The target was an SRPBCC family protein from Actinomycetes.

Target sequence: MGTFEIVRTLPATPERAFAVLGDLAAYGQFQPLTRIRATPGPVRPGWSFVAYTGIGPASVVDRMVVTAWEPGEHFAIVKVGPVLDGWATVHLTPEGEGTRVVWREEIVPRPGWLGRRLGPVSDPLMRWFTGRSLDRMAERAGAR

Starting binder sequence: SLSELKEELEKMEAKIQAKYAAIAGRVITALKENGGKKLSKEFRNAVKKDFADLVKELEELDKEEAEAQ

Predicted complex (target, then binder):
């Protein structure tokens, strides 16, 4: 399994970019066939959410917990199953009139023997989906 | 028009993601039915091939988007 990184410059201030990128409950707006169920309350370390991608019983279930939360600067999550482990970190730094975003992620399928077998083909897919979502978030952040 | 092209590309992306979810769902179902035990080599190879084919599809979509820019 490999770590992937995506870098984008968003046409928005760090505060605006973070408001879009950190609205984790709204991620279904940026990922096709994806629904989010989130715990109530404000996002902070320990806040959890679940993404369901697909249709009905074929849905991929991805449970996540926020592990770091610094508005305007960075946030991080870990994946806690049932079928995916791993982590993602998102760092924002000012860059001219916009914001440089570095998204790093590692996705570890359960069980480990499966991840080792399928990782070389599944990692490019995950990187691709993440990049498309980030491009949509960039458009949202620039639009107001 | 650019608007029509963007809609078509989004539809193609949704199809790719639906195929990914379907392949992943087949694996999840098989693991549940098999009690979490290691799946047959034939099944694992078929899944790997299906994912690899999907990577080729996303590469074609990226190429088409680049040519349309």
């Amino acid at each position: 399994m490999g770590t992937f990184e995506i870098v984008r410059t968003l046409p928005a201030t760090p505060e605006r970019a973070f408001a879009v990128l950190g609205d984790l409950a709204a991620y279904g707006q940026f990922q096709p066939l994806t629904r989010i169920r989130a715990t109530p309350g404000p996002v902070r370390p320990g806040w959890s959410f679940v993404a369901y991608t697909g249709i009905g019983p074929a849905s991929v279930v991805d449970r996540m917990v926020v592990t770091a939360w610094e508005p305007g600067e960075h946030f991080a999550i870990v994946k806690v199953g049932p079928v995916l482990d791993g982590w993602a970190t998102v760092h924002l730094t000012p860059e001219g009139e916009g914001t440089r975003v570095v998204w790093r992620e590692e996705i570890v399928p359960r069980p480990g023997w499966l991840g080792r077998r399928l990782g070389p083909v599944s990692d490019p897919l995950m990187r691709w989906f993440t990049g498309r979502s980030l491009d949509r978030m960039a458009e949202r952040a620039g639009a107001r | 028009s650019l608007s029509e092209l963007k809609e078509e590309l989004e539809k193609m992306e949704a199809k790719i993601q639906a195929k990914y979810a379907a392949i992943a769902g087949r694996v999840i179902t098989a693991l549940k039915e098999n009690g979490g035990k290691k799946l047959s080599k034939e099944f694992r190879n078929a899944v790997k091939k299906d994912f690899a084919d999907l990577v080729k599809e996303l590469e074609e979509l990226d190429k088409e988007e680049a040519e349309a820019q």

The effect of each sequence change was inferred from modelled complexes, so structures and outcomes alike were computed, not measured.

## Trial 1: L58N/E65K

L58N/E65K replaced a hydrophobic side chain with an amide and reversed a charge, both in the binder's second helix. The starting design had no reliable placement on the target, so neither original residue had known partners. As for this pair, the binder ended up with worse predicted binding. Its placement was also uncertain, leaving no contacts to explain the result. The starting design remained the current lead.

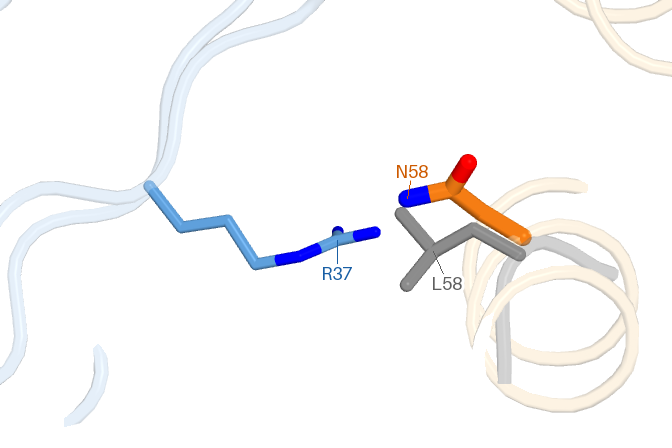
L58N near target R37, with the old binder overlaid on the new pose, the old side chain gray, the new one orange and target residues blue. Here and below, any dashes link polar atoms that lie close in one sampled model; the text goes by what most predictions agree on, which may be fewer bonds.

## Trial 2: L39Y/F51Y

L39Y/F51Y put tyrosines in the binder's connecting loop and second helix, at positions with no established contacts. This variant's predicted binding was weaker than that of the current lead. It found no settled position on the target either, and both mutations were dropped.

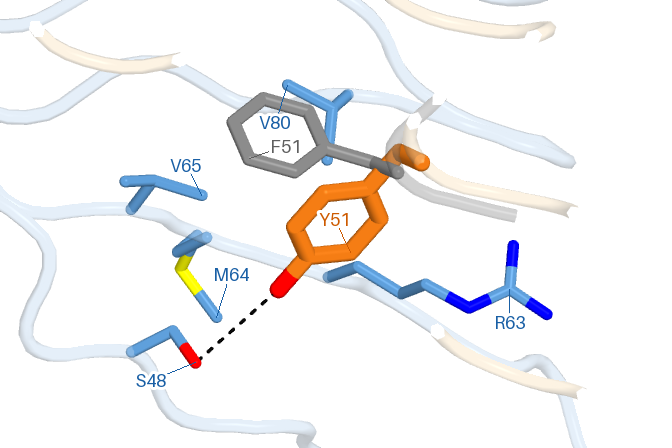
F51Y with target S48, R63, M64, V65 and V80, the old binder overlaid on the new pose.

## Trial 3: R44K

R44K exchanged one positive side chain for another in the second helix, where the arginine's partners were unknown. With R44K installed, the design proved an equivalent binder in the prediction. The docking remained unresolved, and this conservative mutation was not kept.

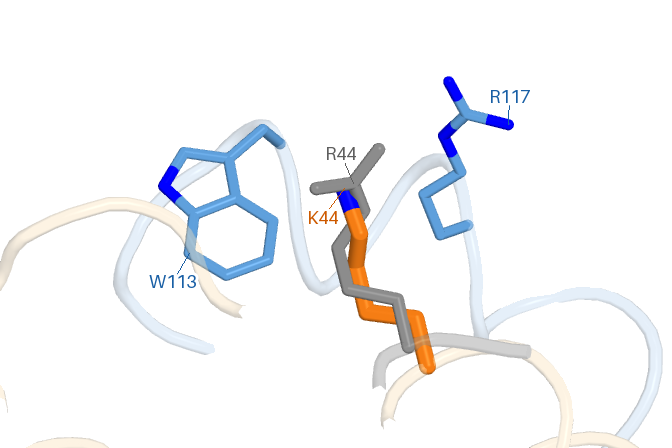
R44K with target W113 and R117.

## Trial 4: V27H

V27H placed a larger, more polar side chain in the first helix, where the valine had no assignable contacts. The binder ended up binding worse in the model. Without a dependable complex, the cause could not be traced, and V27 stayed.

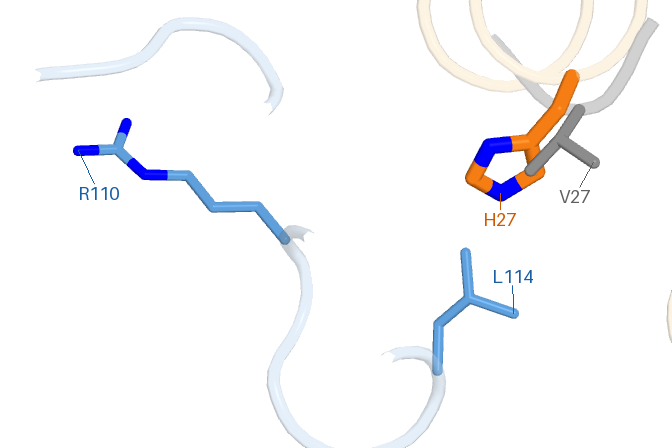
V27H with target R110 and L114.

## Trial 5: Y20E/L58N

Y20E/L58N replaced a bulky residue in each helix with a polar one, again with no known contacts to start from. Binding was computed to be weaker than that of the current lead, and the placement stayed uncertain. Both variants containing L58N had now done worse, but neither isolated it. The pair was discarded.

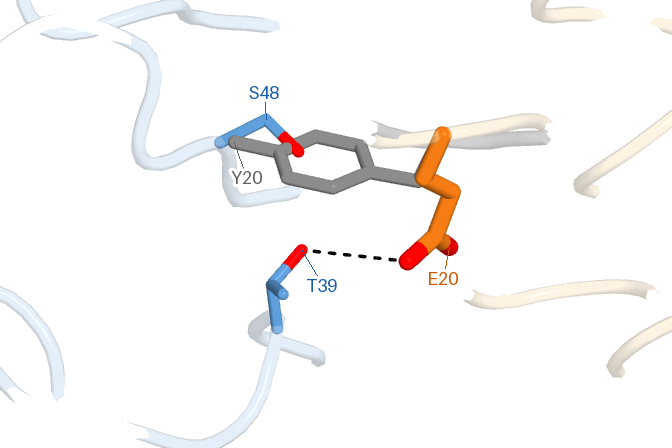
Y20E with target T39 and S48, the old binder overlaid on the new pose.

## Trial 6: K38E

K38E reversed a charge in the binder's loop, where the lysine had no defined partner. With K38E installed, the design was predicted to be a far superior binder, and it became the current lead.

A well-defined complex appeared, in which E38 lay against target W113 and formed a salt bridge with target R117. Binder R44 and K48 also lay by that arginine, so removing a positive charge may have eased repulsion in a crowded, cationic region.

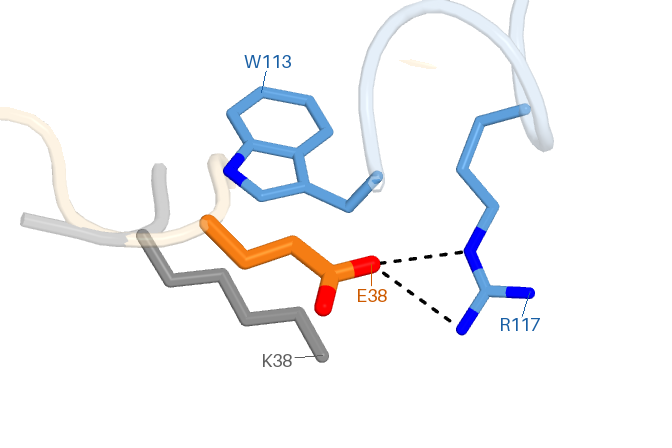
K38E with target W113 and R117.

## Trial 7: Y20F/E38M

Y20F/E38M removed a hydroxyl from the first helix and a charge from the loop. Binder Y20 had rested on target L125, M126 and F129, while E38 had touched target W113 and R117. As for this combination, the binder ended up with about the same predicted binding, and the current lead stood.

F20 kept the tyrosine's partners and M38 stayed against W113. The salt bridge was gone, as was a hydrogen bond from binder Q17 to the backbone of target P32. This suggested that the bridge was dispensable, although Y20F might have offset its loss.

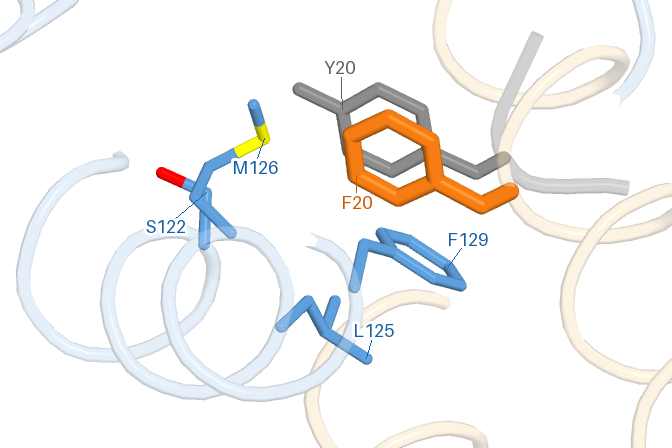
Y20F with target S122, L125, M126 and F129.

## Trial 8: K41D

K41D reversed a charge early in the second helix, at a lysine with no persistent target contact. The variant's modelled binding was far weaker than that of the current lead, and it was rejected.

The complex lost its defined arrangement, which direct contacts could not explain. An effect on the binder's own structure was possible. Adding negative charge was evidently no general recipe.

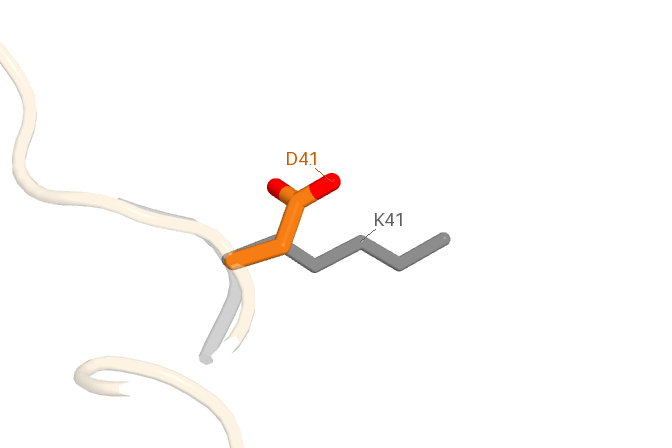
K41D, with no target residue close enough to be drawn.

## Trial 9: E38L/V47I

E38L/V47I altered the loop glutamate that touched target W113 and R117, and enlarged a second-helix valine that lay against target L118. With both installed, the design proved a far inferior binder in the prediction and was set aside.

No reliable docking survived. Loss of the charge alone seemed an unlikely cause, since the variant with M38 had held up. Branched leucine might have fitted the loop poorly, or isoleucine might have crowded L118, but the two effects could not be separated.

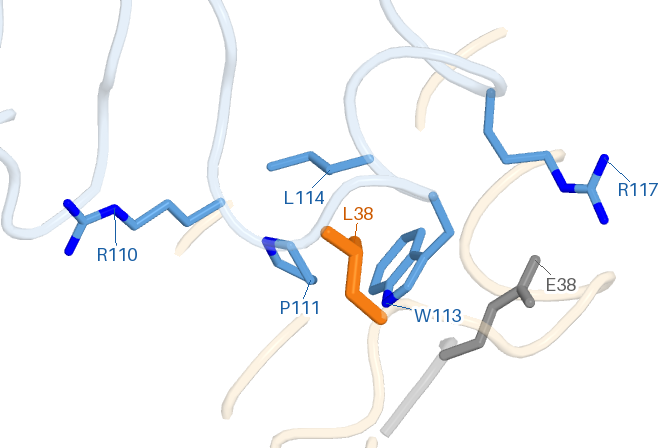
E38L with target R110, P111, W113, L114 and R117, the variant overlaid on the earlier design's pose.

## Trial 10: K48V/L58M

K48V/L58M changed two residues in the second helix. Binder K48 had lain against target R117, L118 and V121, and L58 against target L125 and W128. The binder ended up with better predicted binding, and this variant became the current lead.

V48 touched R117, while M58 kept the leucine's partners. Binder N45 gained a hydrogen bond to R117, and binder Q17 and I28 reached target T53 and V83. The E38 salt bridge disappeared, along with binder Y20's contact with L125 and binder R44's packing against R117. Less positive charge beside R117, or methionine's flexible fit, could have accounted for the gain.

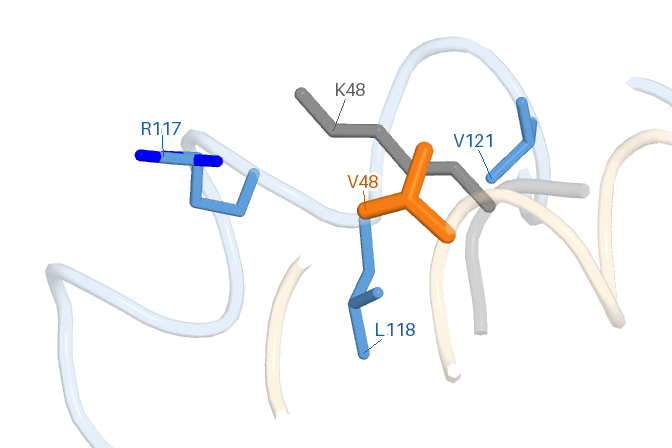
K48V with target R117, L118 and V121.

## Trial 11: E13S/E65D

E13S/E65D shortened an acidic residue in each helix. Binder E13 had packed against target W128 and R132 and formed salt bridges with R132 and R136, while E65 had also paired with R132. Predicted binding was weaker than that of the current lead, so both glutamates stayed.

D65 preserved its salt bridge, but S13 offered only a hydrogen bond to R132. Contacts shifted elsewhere too, with binder Q17 losing its backbone hydrogen bond and its contact with target T53. The lost reach and charge at position 13 seemed the likelier cause, though that mutation was not tested alone.

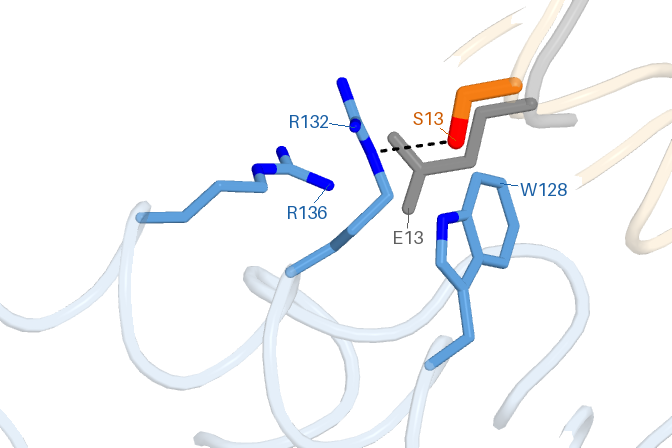
E13S with target W128, R132 and R136.

## Trial 12: R44L

R44L replaced a second-helix arginine that touched target W113 but held its positive charge close to target R117. With R44L installed, the design was predicted to be a superior binder and took over as the current lead.

L44 packed against both W113 and R117. Binder F51 also reached target L125, and binder K6 paired with target E139. Leucine probably relieved repulsion while still covering the tryptophan. The earlier R44K had retained the charge, consistent with its lack of effect.

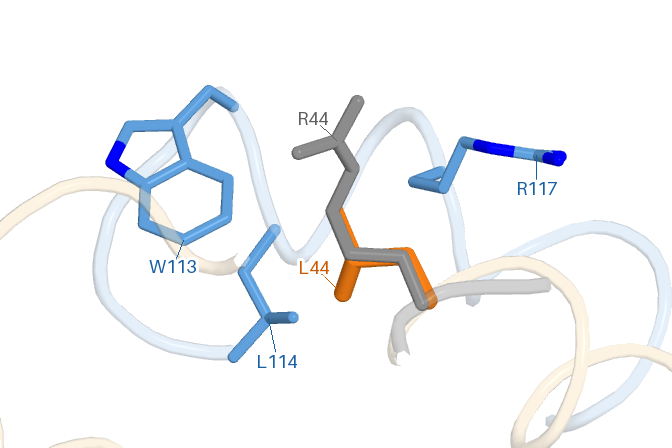
R44L with target W113, L114 and R117.

## Trial 13: Q17M/G25L

Q17M/G25L made the first helix more hydrophobic. Binder Q17 had hydrogen-bonded to the backbone of target P32 and touched P32, T53 and F129, whereas G25 had only grazed target A58. As for this pair, the binder ended up binding better in the model, and both mutations entered the current lead.

M17 gave up the hydrogen bond but kept the packing and added target L33. L25 spread over target strand residues A58, S59 and V60, while binder I28 lost contact with V60. Greater nonpolar burial was a plausible reason, and leucine also favors helices more than glycine does. Neither mutation could be credited alone.

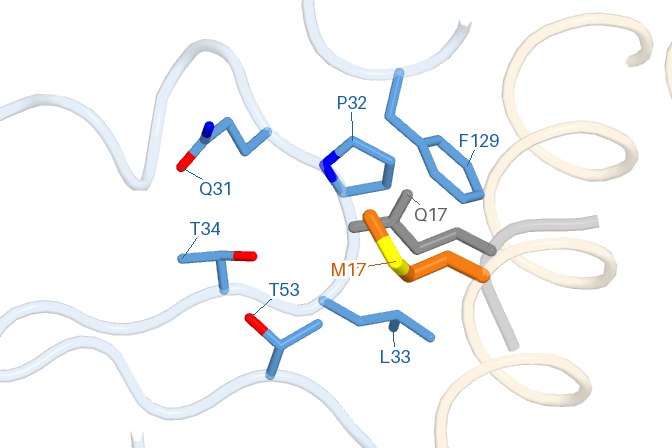
Q17M with target Q31, P32, L33, T34, T53 and F129.

## Trial 14: E38K

E38K restored the original loop lysine, replacing a glutamate that by now touched only target W113. The variant's computed binding was on par with that of the current lead, which retained E38.

K38 also lay against W113, although the distant salt bridge between binder K6 and target E139 was lost. A charge reversal that had once mattered greatly now made little difference. With binder R44 and K48 gone, a lysine here was perhaps easier to accommodate.

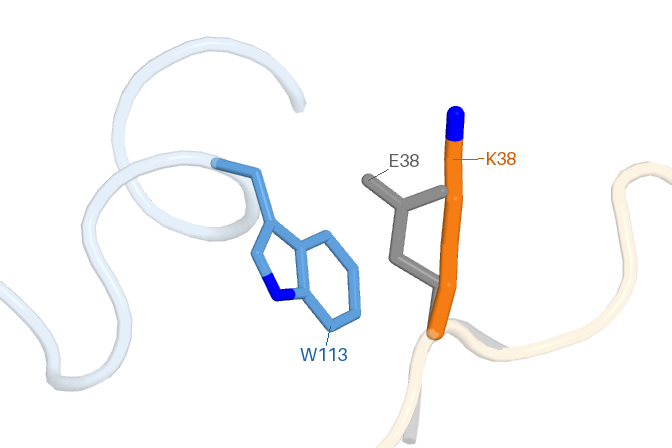
E38K with target W113.

## Trial 15: Y20F/A21V

Y20F/A21V changed neighbors in the first helix. Binder Y20 had packed against target L125, M126 and F129, while A21 had only brushed target T53, G54, A58 and V60. With both installed, the design proved a superior binder in the prediction and became the current lead.

F20 kept the same partners, and V21 settled against T53 and G54. Valine may have filled space that alanine left open, while phenylalanine suited its nonpolar surroundings. The earlier neutral result with Y20F pointed toward A21V, but E38M had accompanied it then, so the credit remained uncertain.

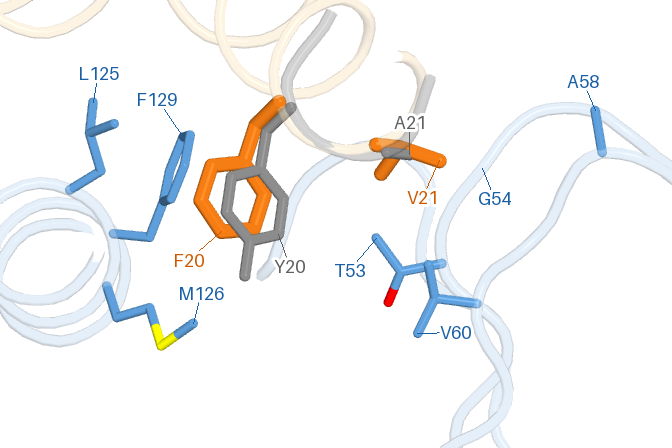
Y20F/A21V with target T53, G54, A58, V60, L125, M126 and F129.

## Trial 16: A14T

A14T enlarged a first-helix alanine that made only glancing contact with target P32 and L33. The binder ended up with about the same predicted binding, and the mutation was not kept. T14 did pack against L33, but the added contact apparently contributed little.

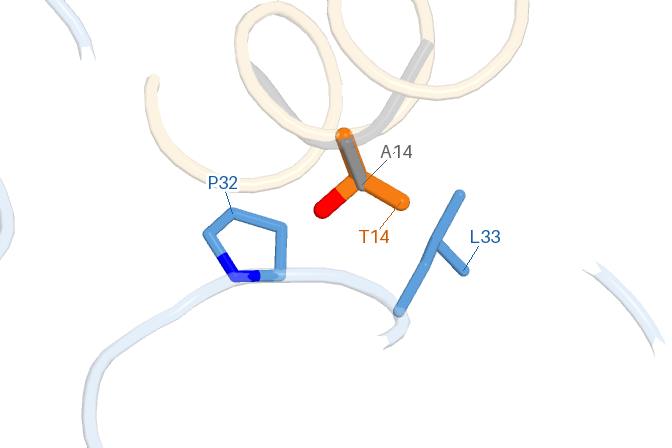
A14T with target P32 and L33.

## Trial 17: A14V

A14V put a wholly nonpolar branched side chain in place of the same alanine, at the fringe of target P32 and L33. Predicted binding was on par with that of the current lead, so A14 stayed. V14 touched L33 as threonine had, suggesting that this position tolerated modest bulk of either polarity without rewarding it.

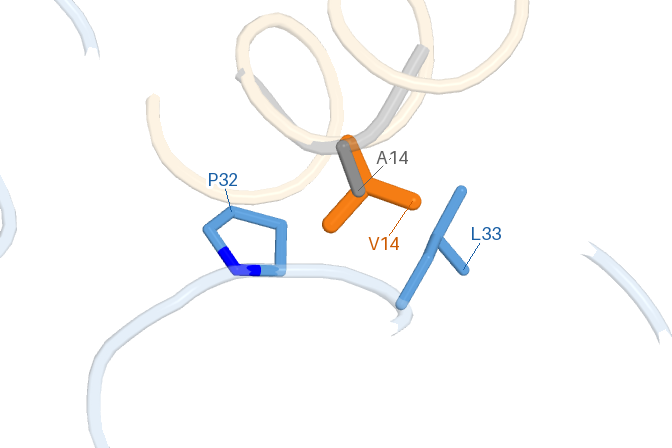
A14V with target P32 and L33.

## What the predictions favored

The best design overall came from trial 15 and carried Q17M/Y20F/A21V/G25L/K38E/R44L/K48V/L58M. Its modelled interface was well defined, and its predicted binding was far better than that of the starting design.

Final binder sequence: SLSELKEELEKMEAKIMAKFVAIALRVITALKENGGKELSKEFLNAVVKDFADLVKEMEELDKEEAEAQ

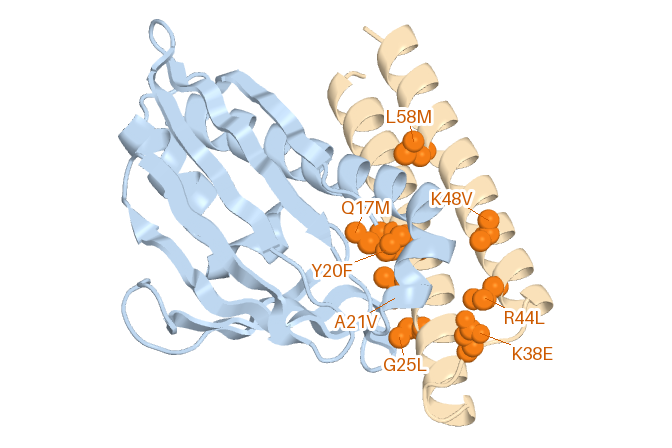
The whole final complex, with the target pale blue, the binder pale orange and side chains that differ from the start shown as orange spheres.

The predictions favored a broad hydrophobic face spanning both binder helices. Binder I16, F20, F51, L54, M58 and L61 covered the target helix bearing L125, W128 and F129. Binder M17, V21 and L25 extended this surface onto target P32, L33 and the strand residues from T53 to V60. Many of these roles rested on modelled contacts or paired mutations, not on single substitutions.

Near target W113, R117, L118 and V121, the predictions favored nonpolar side chains at binder positions 44, 47 and 48, with N45 supplying a hydrogen bond. Around target R132 and R136, they favored acidic partners, provided by binder E13, D62 and E65. Position 14 was permissive, and position 38 accepted either charge once nearby positive residues had gone.

The predictions argued against clustering positive charge beside target R117, shortening binder E13 and E65 together, and introducing K41D or E38L/V47I. The early polar substitutions at binder positions 20, 27, 51 and 58 also appeared in poorer variants, though that evidence came from uncertain complexes and mostly from paired mutations.